The binder covers a largely helical patch of a DUF6922 domain-containing protein from Armatimonadota bacterium, where nonpolar side chains lie among arginines and acidic residues. It is a nanobody of 119 residues, and both chains are numbered sequentially, with no antibody scheme. Nothing here has been tested at the bench: structures and effects on binding alike are computed.

Target sequence: MKLPKFLKPLFWEYEFSKLGWPKDRETVILKILEHGDRNAILWLRQTEGDEGLREWITVREGRGLSPRTLRFWEVLLDLPHRKVTAWVKREQAGPWEQRLNPR

Starting nanobody: QVKLQESGGGLVQPGESLTLSCAVSVRILSNYRLGWYRQAPGKQREMVASISSRGNIDYLDSVKGRFTVSRDNTKNTVKLQMNSLKPEDTAIYYCNAVILSGFDYDDYWGQGTQVTVSS

Here is the predicted structure of the unmutated complex.
Amino acid sequence: MKLPKFLKPLFWEYEFSKLGWPKDRETVILKILEHGDRNAILWLRQTEGDEGLREWITVREGRGLSPRTLRFWEVLLDLPHRKVTAWVKREQAGPWEQRLNPR
Amino acid sequence: QVKLQESGGGLVQPGESLTLSCAVSVRILSNYRLGWYRQAPGKQREMVASISSRGNIDYLDSVKGRFTVSRDNTKNTVKLQMNSLKPEDTAIYYCNAVILSGFDYDDYWGQGTQVTVSS
């Protein structure tokens, strides 16, 4: 199944017509969680549900998400604070975390 | 603009209790996490206790069973009851709020209140 066309700007680095749901579910979830606008986030929450997103982030231990994104989803989805803090600290340990991440 | 004001710090003997209070300048209408952090001289700031807008609570392991975080949404306050205080609990205690606004959030900190437990 093809992705809704309104998502196209978010996937500028891909050939959008070749992305599909649920075929590319992992890529699509990660991109929307980190970079999604209001409409993308609402679509994702409708499609996966908040419990599904909670589990997706937790199973992956927050990998691929910036510290700011992890805090946003922690508060919105009520993720366990101690786990999110550990994930944030992991992401802040390397040299690239010393740069200010875009907000 | 949210402001946080801590109170209730002081000098106490080991085994005594203190109650810290944090006044939040506005009623928070969105999802949030309120918490208490502490920082001892020469150490990194660490989370002591947090409470989410949905009521989920988390504690630092070393304070579990001695400290209790609570909130009063009608008074816009969060409190930290600290029992059985130890010299290791000596630190500046900071109130913190992470508050959602749209599809982003803001992170607010109080000025801190000193807690000193004599040895």

At the outset, the binder's CDR3 lies over the target's Phe72, Val75 and Leu76 and reaches Arg38, Arg68 and Arg71. CDR1 touches target Val75, Glu74 and His81, while CDR2 and the nearby framework meet target Asp78, His81 and Arg82. Each step makes a pair of mutations in the current lead, initially this starting design. Mutated residues always belong to the binder.

Introduced into the starting design, Tyr59Leu + Phe103Tyr produces no net change in predicted binding. Position 59 in CDR2 only grazes target Arg82 with either side chain. In CDR3, Phe103 rests against target Arg38, Ile41, Leu42 and Phe72, whereas the more polar tyrosine keeps only Arg38. A new contact between the binder's Arg45 and the proline near the target's C-terminus may compensate, or the lost packing may matter little. The current lead stays.

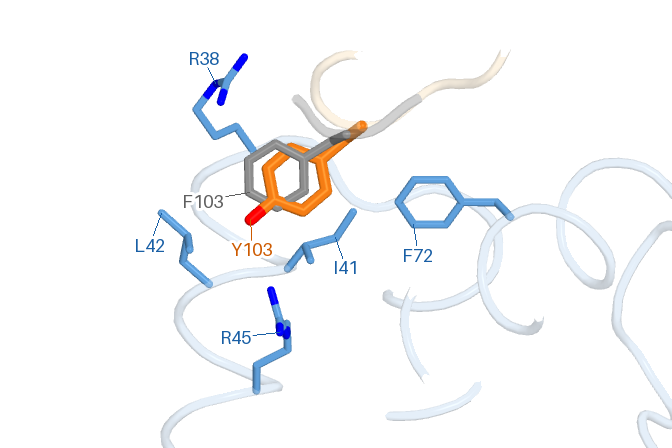
Phe103Tyr near target Arg38, Ile41, Leu42, Arg45 and Phe72, with the old side chain gray, the new one orange and target residues blue. Dashes in these pictures mark polar contacts in a single prediction; some don't hold up in repeat predictions, and the text doesn't count them.

Predicted affinity following Arg33Ser + Leu100Ser turns out far lower. Arg33 in CDR1 forms a salt bridge with target Glu74 and leans on His81, and Leu100 in CDR3 covers target Phe72, Val75 and Leu76. Serine is too short and polar to be a likely substitute for either. The variant cannot be placed reliably on the target, so its contacts are unknown, and it is dropped.

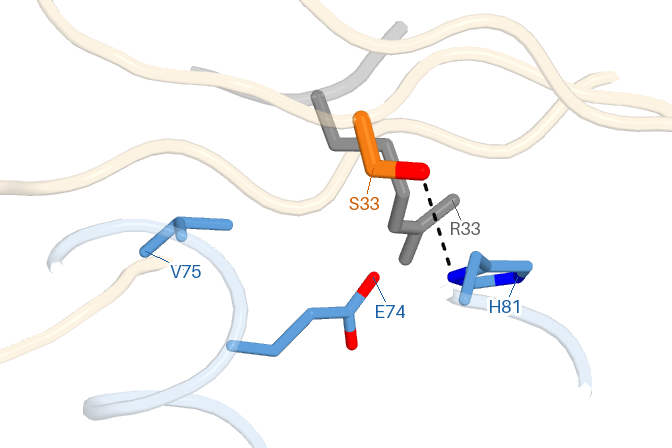
Arg33Ser beside target Glu74, Val75 and His81.

In the Asn31Arg + Leu100Tyr variant, the modelled interaction is greatly weakened. Asn31 in CDR1 and Leu100 both touch target Val75 in the current lead, but the variant has no dependable binding pose. A large ring may crowd the nonpolar patch, and an added positive charge may suit an arginine-rich surface poorly. Neither mutation is kept.

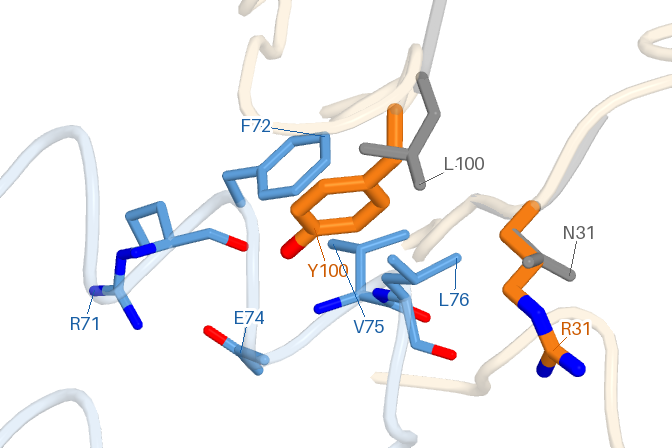
Leu100Tyr and Asn31Arg, laid onto the earlier design's pose, near target Arg71, Phe72, Glu74, Val75 and Leu76.

Adding Asp58Asn + Asp104Tyr produces a large loss in predicted binding. Asp58 in CDR2 lies against target Arg82 and hydrogen-bonds to its backbone, while Asn58 merely brushes His81. In CDR3, Tyr104 replaces a salt bridge to target Arg68 with faint contact to Arg68 and Phe72. The binder shifts, its Met47 leaving target Arg82 and its Arg54 nearing the like-charged target Arg45. Removing acids from beside two target arginines plausibly explains the loss, and both aspartates stay.

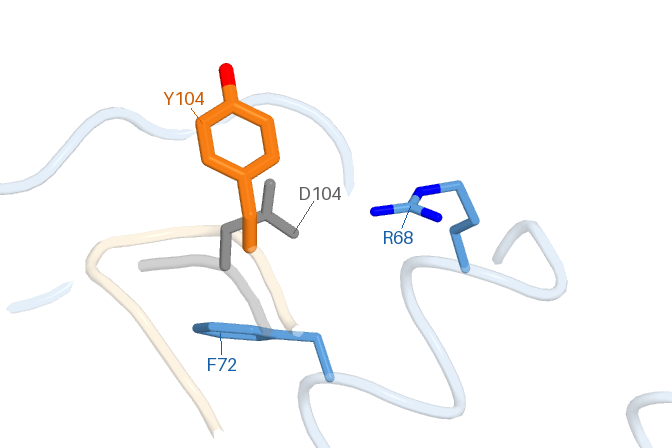
Asp104Tyr with target Arg68 and Phe72.

Computed affinity after Ser50Arg + Val98Pro is much lower, and the binding pose becomes uncertain. Ser50 in CDR2 sits just within reach of target His81, where arginine may be too bulky. Val98 in CDR3 contacts target Val75, and proline could distort the loop by restricting its backbone and removing an amide hydrogen. Either could be responsible, and the pair is discarded.

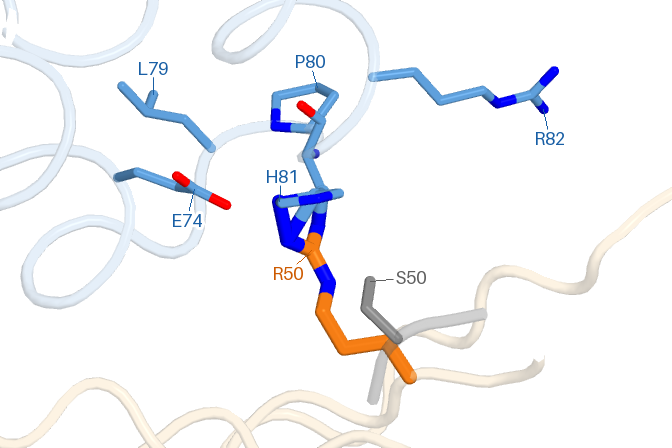
Ser50Arg near target Glu74, Leu79, Pro80, His81 and Arg82.

With Leu100Phe + Phe103Trp, the predicted interaction is severely weakened. Both CDR3 side chains grow, and both originals lie against target Phe72, so the larger rings may compete for limited room. That remains an inference, because the variant yields no trustworthy pose. The current lead is unchanged.

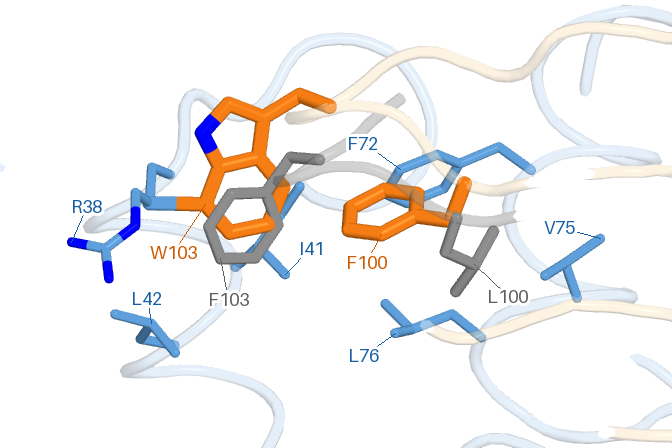
Phe103Trp and Leu100Phe among target Arg38, Ile41, Leu42, Phe72, Val75 and Leu76.

Introduced into the current lead, Asn31Pro + Arg54Phe produces a gain in predicted binding. Pro31 retains the contact with target Val75 and may stiffen CDR1. In CDR2, Arg54 hydrogen-bonds to the backbone of target Leu76 and lies against Asp78, but it also sits close to the target's own Arg54. Phenylalanine gives up the hydrogen bond, keeps the Asp78 contact and removes the like-charge pairing, which may be the more valuable change. Both mutations are carried forward.

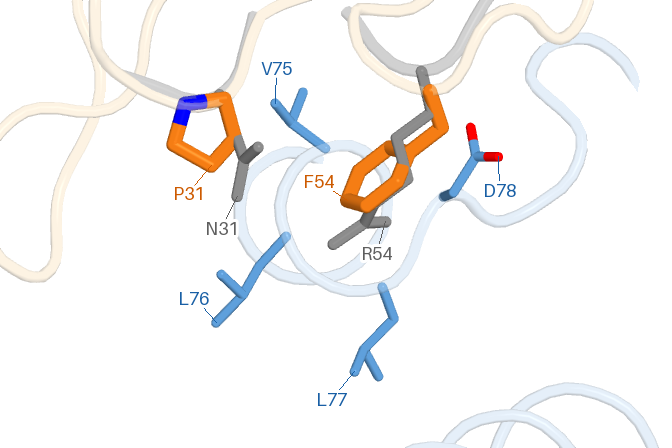
Arg54Phe and Asn31Pro beside target Val75, Leu76, Leu77 and Asp78.

Predicted affinity following Asn56Thr + Ser101Arg comes out higher. Thr56 in CDR2 preserves the asparagine's hydrogen bond to target Asp78, though with less packing, and position 101 in CDR3 makes no lasting contact before or after. The contacts do not explain the gain. This variant becomes the current lead.

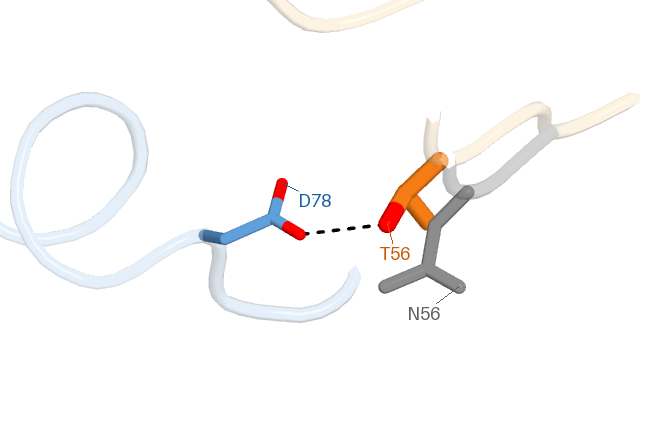
Asn56Thr next to target Asp78.

In the Pro31Lys + Leu100Ala variant, the computed interaction is much weaker. Pro31 lightly touches target Val75 and Leu76, whereas lysine finds no stable partner. Ala100 still meets target Phe72 and Val75 but falls short of Leu76. Thinner coverage of the nonpolar patch is a likely cause, with both mutations contributing to that thinning, and neither is retained.

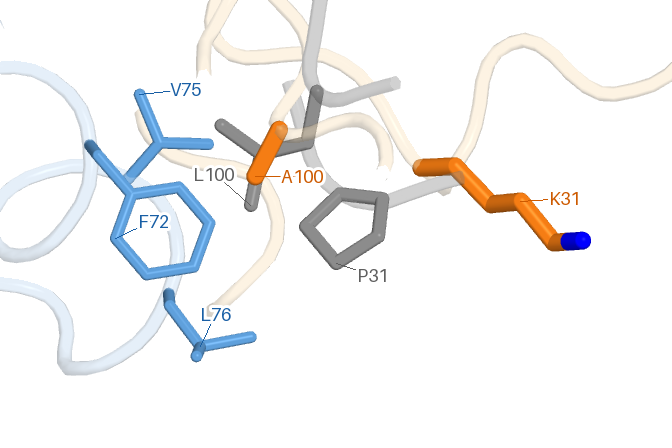
Leu100Ala and Pro31Lys over target Phe72, Val75 and Leu76.

Introducing Asp104Ser + Tyr105Val produces a loss in predicted binding. Ser104 only skims target Arg68 and Phe72, leaving no salt bridge. Its CDR3 neighbor Val105 keeps the backbone hydrogen bond to target Arg68 and the packing on Arg71 and Phe72, but loses the tyrosine's packing against Arg68. Both mutations thus loosen the modelled hold on the same arginine, and the current lead stands.

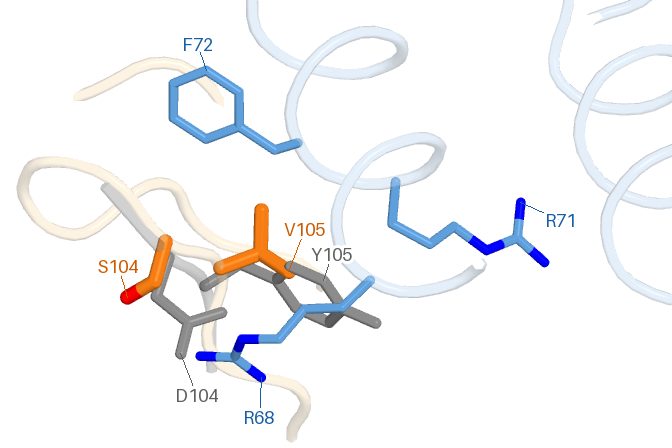
Tyr105Val and Asp104Ser facing target Arg68, Arg71 and Phe72.

Modelled affinity after Leu100Val + Phe103Leu turns out higher. Valine, though smaller than leucine, still reaches target Phe72, Val75 and Leu76. Phe103 in the current lead lies on target Asp37, Arg38 and Ile41, and leucine keeps only Asp37 and Arg38. With no contact added, the reason is unclear, although smaller nonpolar side chains may let CDR3 settle more easily. Both mutations join the current lead.

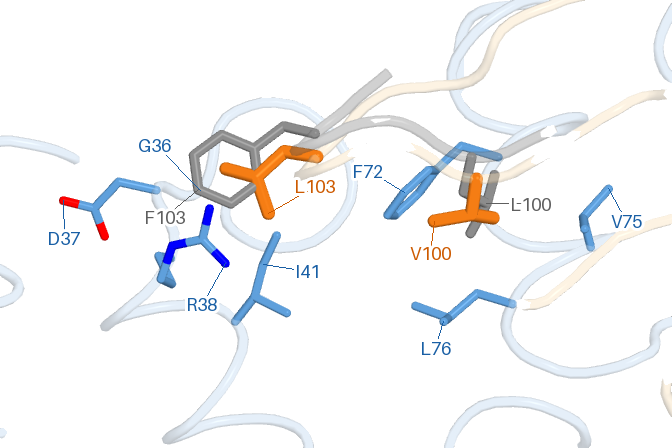
Phe103Leu and Leu100Val with target Gly36, Asp37, Arg38, Ile41, Phe72, Val75 and Leu76.

With Tyr32Met + Asp104Gln, the predicted interaction is sharply weakened. Position 32 in CDR1 makes only marginal contact with target Val75 either way. Gln104 loses the salt bridge to target Arg68 and just grazes Phe72, and the binder's Val100 slips off target Leu76. The missing charge is the likelier cause, though Tyr32 could also support its own loop. The pair is set aside.

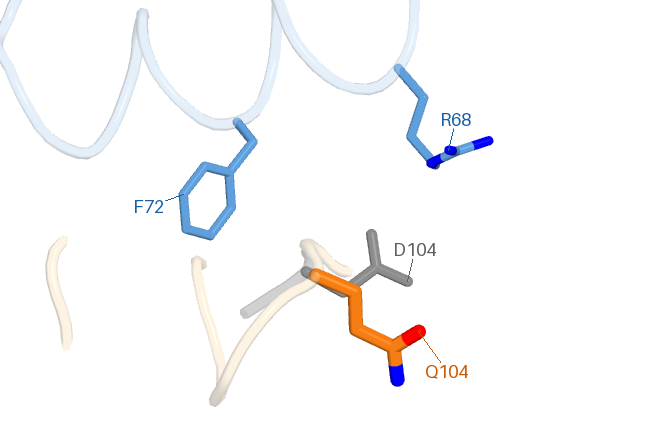
Asp104Gln near target Arg68 and Phe72.

Placed in the current lead, Pro31Asn + Leu103Arg produces essentially no change in predicted binding. The restored Asn31 contacts target Val75 and Leu76 just as proline does. Arg103 trades packing on target Asp37 and Arg38 for contact with Ile41 and hydrogen bonds to the backbone of Leu33, Glu34 and Gly36. The binder's Phe54 also picks up target Leu77. The cost of taking a charged group out of water may cancel the new bonds, and the current lead remains.

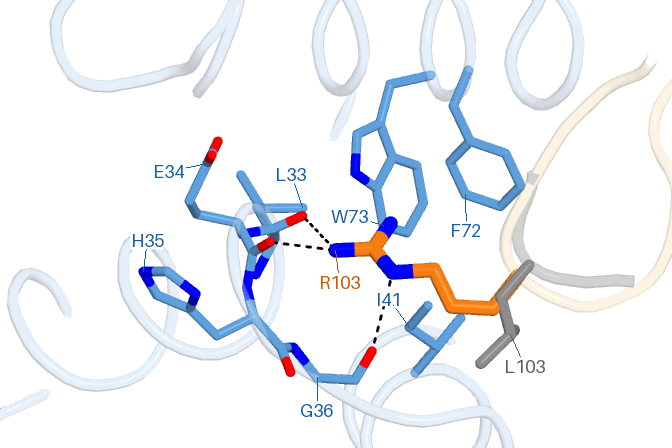
Leu103Arg with target Leu33, Glu34, His35, Gly36, Ile41, Phe72 and Trp73.

Predicted affinity following Thr56Tyr + Asp104Asn is far lower. Tyr56 rests on target Pro80 and abandons the hydrogen bond to Asp78. Asn104 hydrogen-bonds to target Arg68 but, being neutral, cannot form the salt bridge. The binder's Phe54 and Val100 both lose target Leu76, which suggests that the polar contacts help seat the nonpolar ones. Neither mutation goes forward.

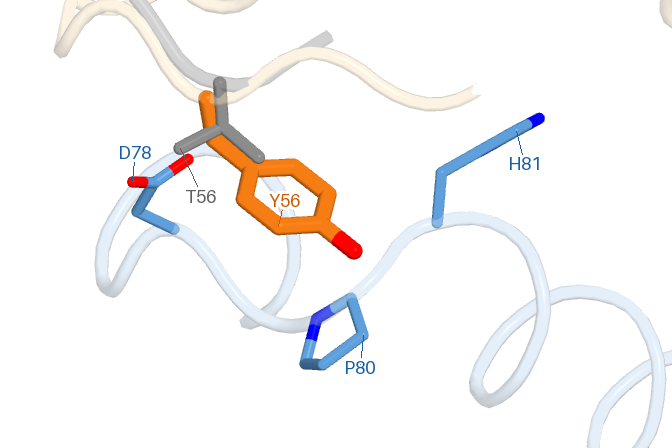
Thr56Tyr beside target Asp78, Pro80 and His81.

In the Phe54Leu + Leu103Tyr variant, the modelled interaction is greatly weakened. Phe54 spans target Leu76 and Asp78, while leucine reaches only Asp78. Tyr103 keeps target Arg38 but loses Asp37. Since tyrosine at 103 is tolerated in the first step, suspicion falls on the lost ring at 54, although the surrounding sequence differs. The current lead is retained.

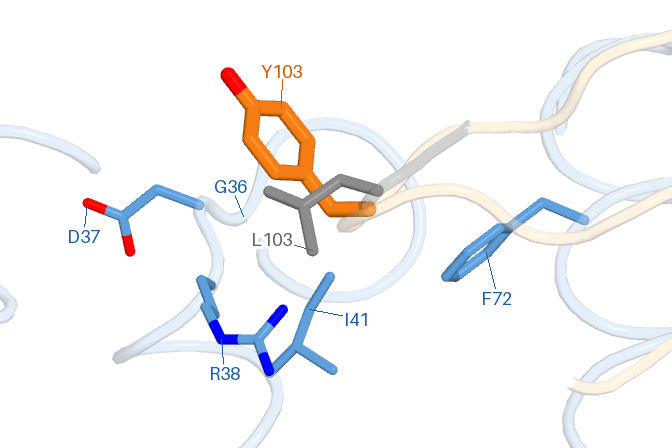
Leu103Tyr near target Gly36, Asp37, Arg38, Ile41 and Phe72.

Introduced into the current lead, Phe54Tyr + Leu103Phe produces a loss in predicted binding. Tyr54 keeps target Leu76 and Asp78 and adds a hydrogen bond to the Leu76 backbone. Phe103 gives up target Asp37, keeps Arg38 and gains Ile41 and Phe72. These apparently richer contacts do not account for the decline, and the pair is not adopted.

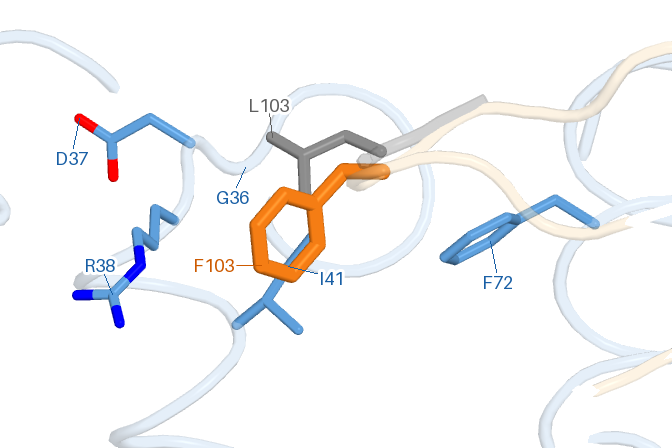
Leu103Phe among target Gly36, Asp37, Arg38, Ile41 and Phe72.

The best design overall carries Asn31Pro + Arg54Phe + Asn56Thr + Leu100Val + Ser101Arg + Phe103Leu. It is predicted to bind far better than the start, with a confidently modelled interface. Its mutations arrive in pairs, so none can be credited alone.

Final nanobody: QVKLQESGGGLVQPGESLTLSCAVSVRILSPYRLGWYRQAPGKQREMVASISSFGTIDYLDSVKGRFTVSRDNTKNTVKLQMNSLKPEDTAIYYCNAVIVRGLDYDDYWGQGTQVTVSS

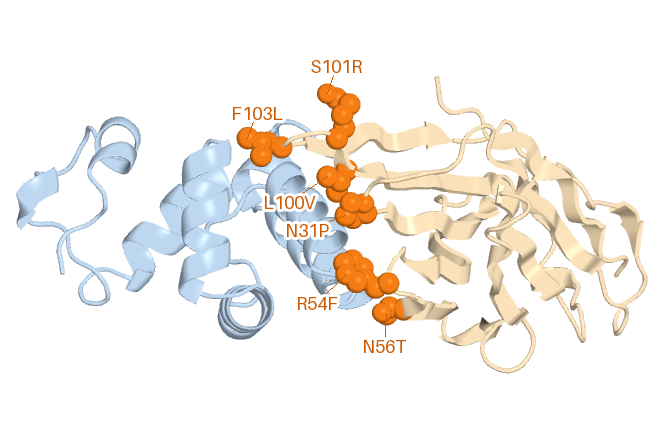
The whole final complex, with the target pale blue, the binder pale orange and side chains that differ from the start shown as orange spheres.

The predictions favor close coverage of the target's Phe72, Val75 and Leu76, with a medium-sized branched hydrophobic residue at binder position 100. Valine or leucine fits there, whereas every variant with serine, alanine or an aromatic ring fares much worse. The binder's Val98 and Pro31 complete this coverage, and asparagine also appears acceptable at 31. Phenylalanine is preferred at 54, against target Leu76 and Asp78. Position 103 seems more permissive, with leucine in the best design and no evident reward for extra contacts.

Around that patch, the predictions favor matched polar partners. The most consistent signal is binder Asp104 against target Arg68, supported by Tyr105: every variant that neutralizes it loses predicted binding, even when a hydrogen bond remains. The best design also keeps Arg33 against target Glu74 and His81, the small hydrogen-bonding Ser52 and Thr56 at target Asp78, and Asp58, Asp61 and Met47 around target Arg82. On the weaker evidence of paired mutations, it is prudent to avoid long basic side chains at binder positions 31, 50 and 54, a bulky ring at 56 and proline at 98.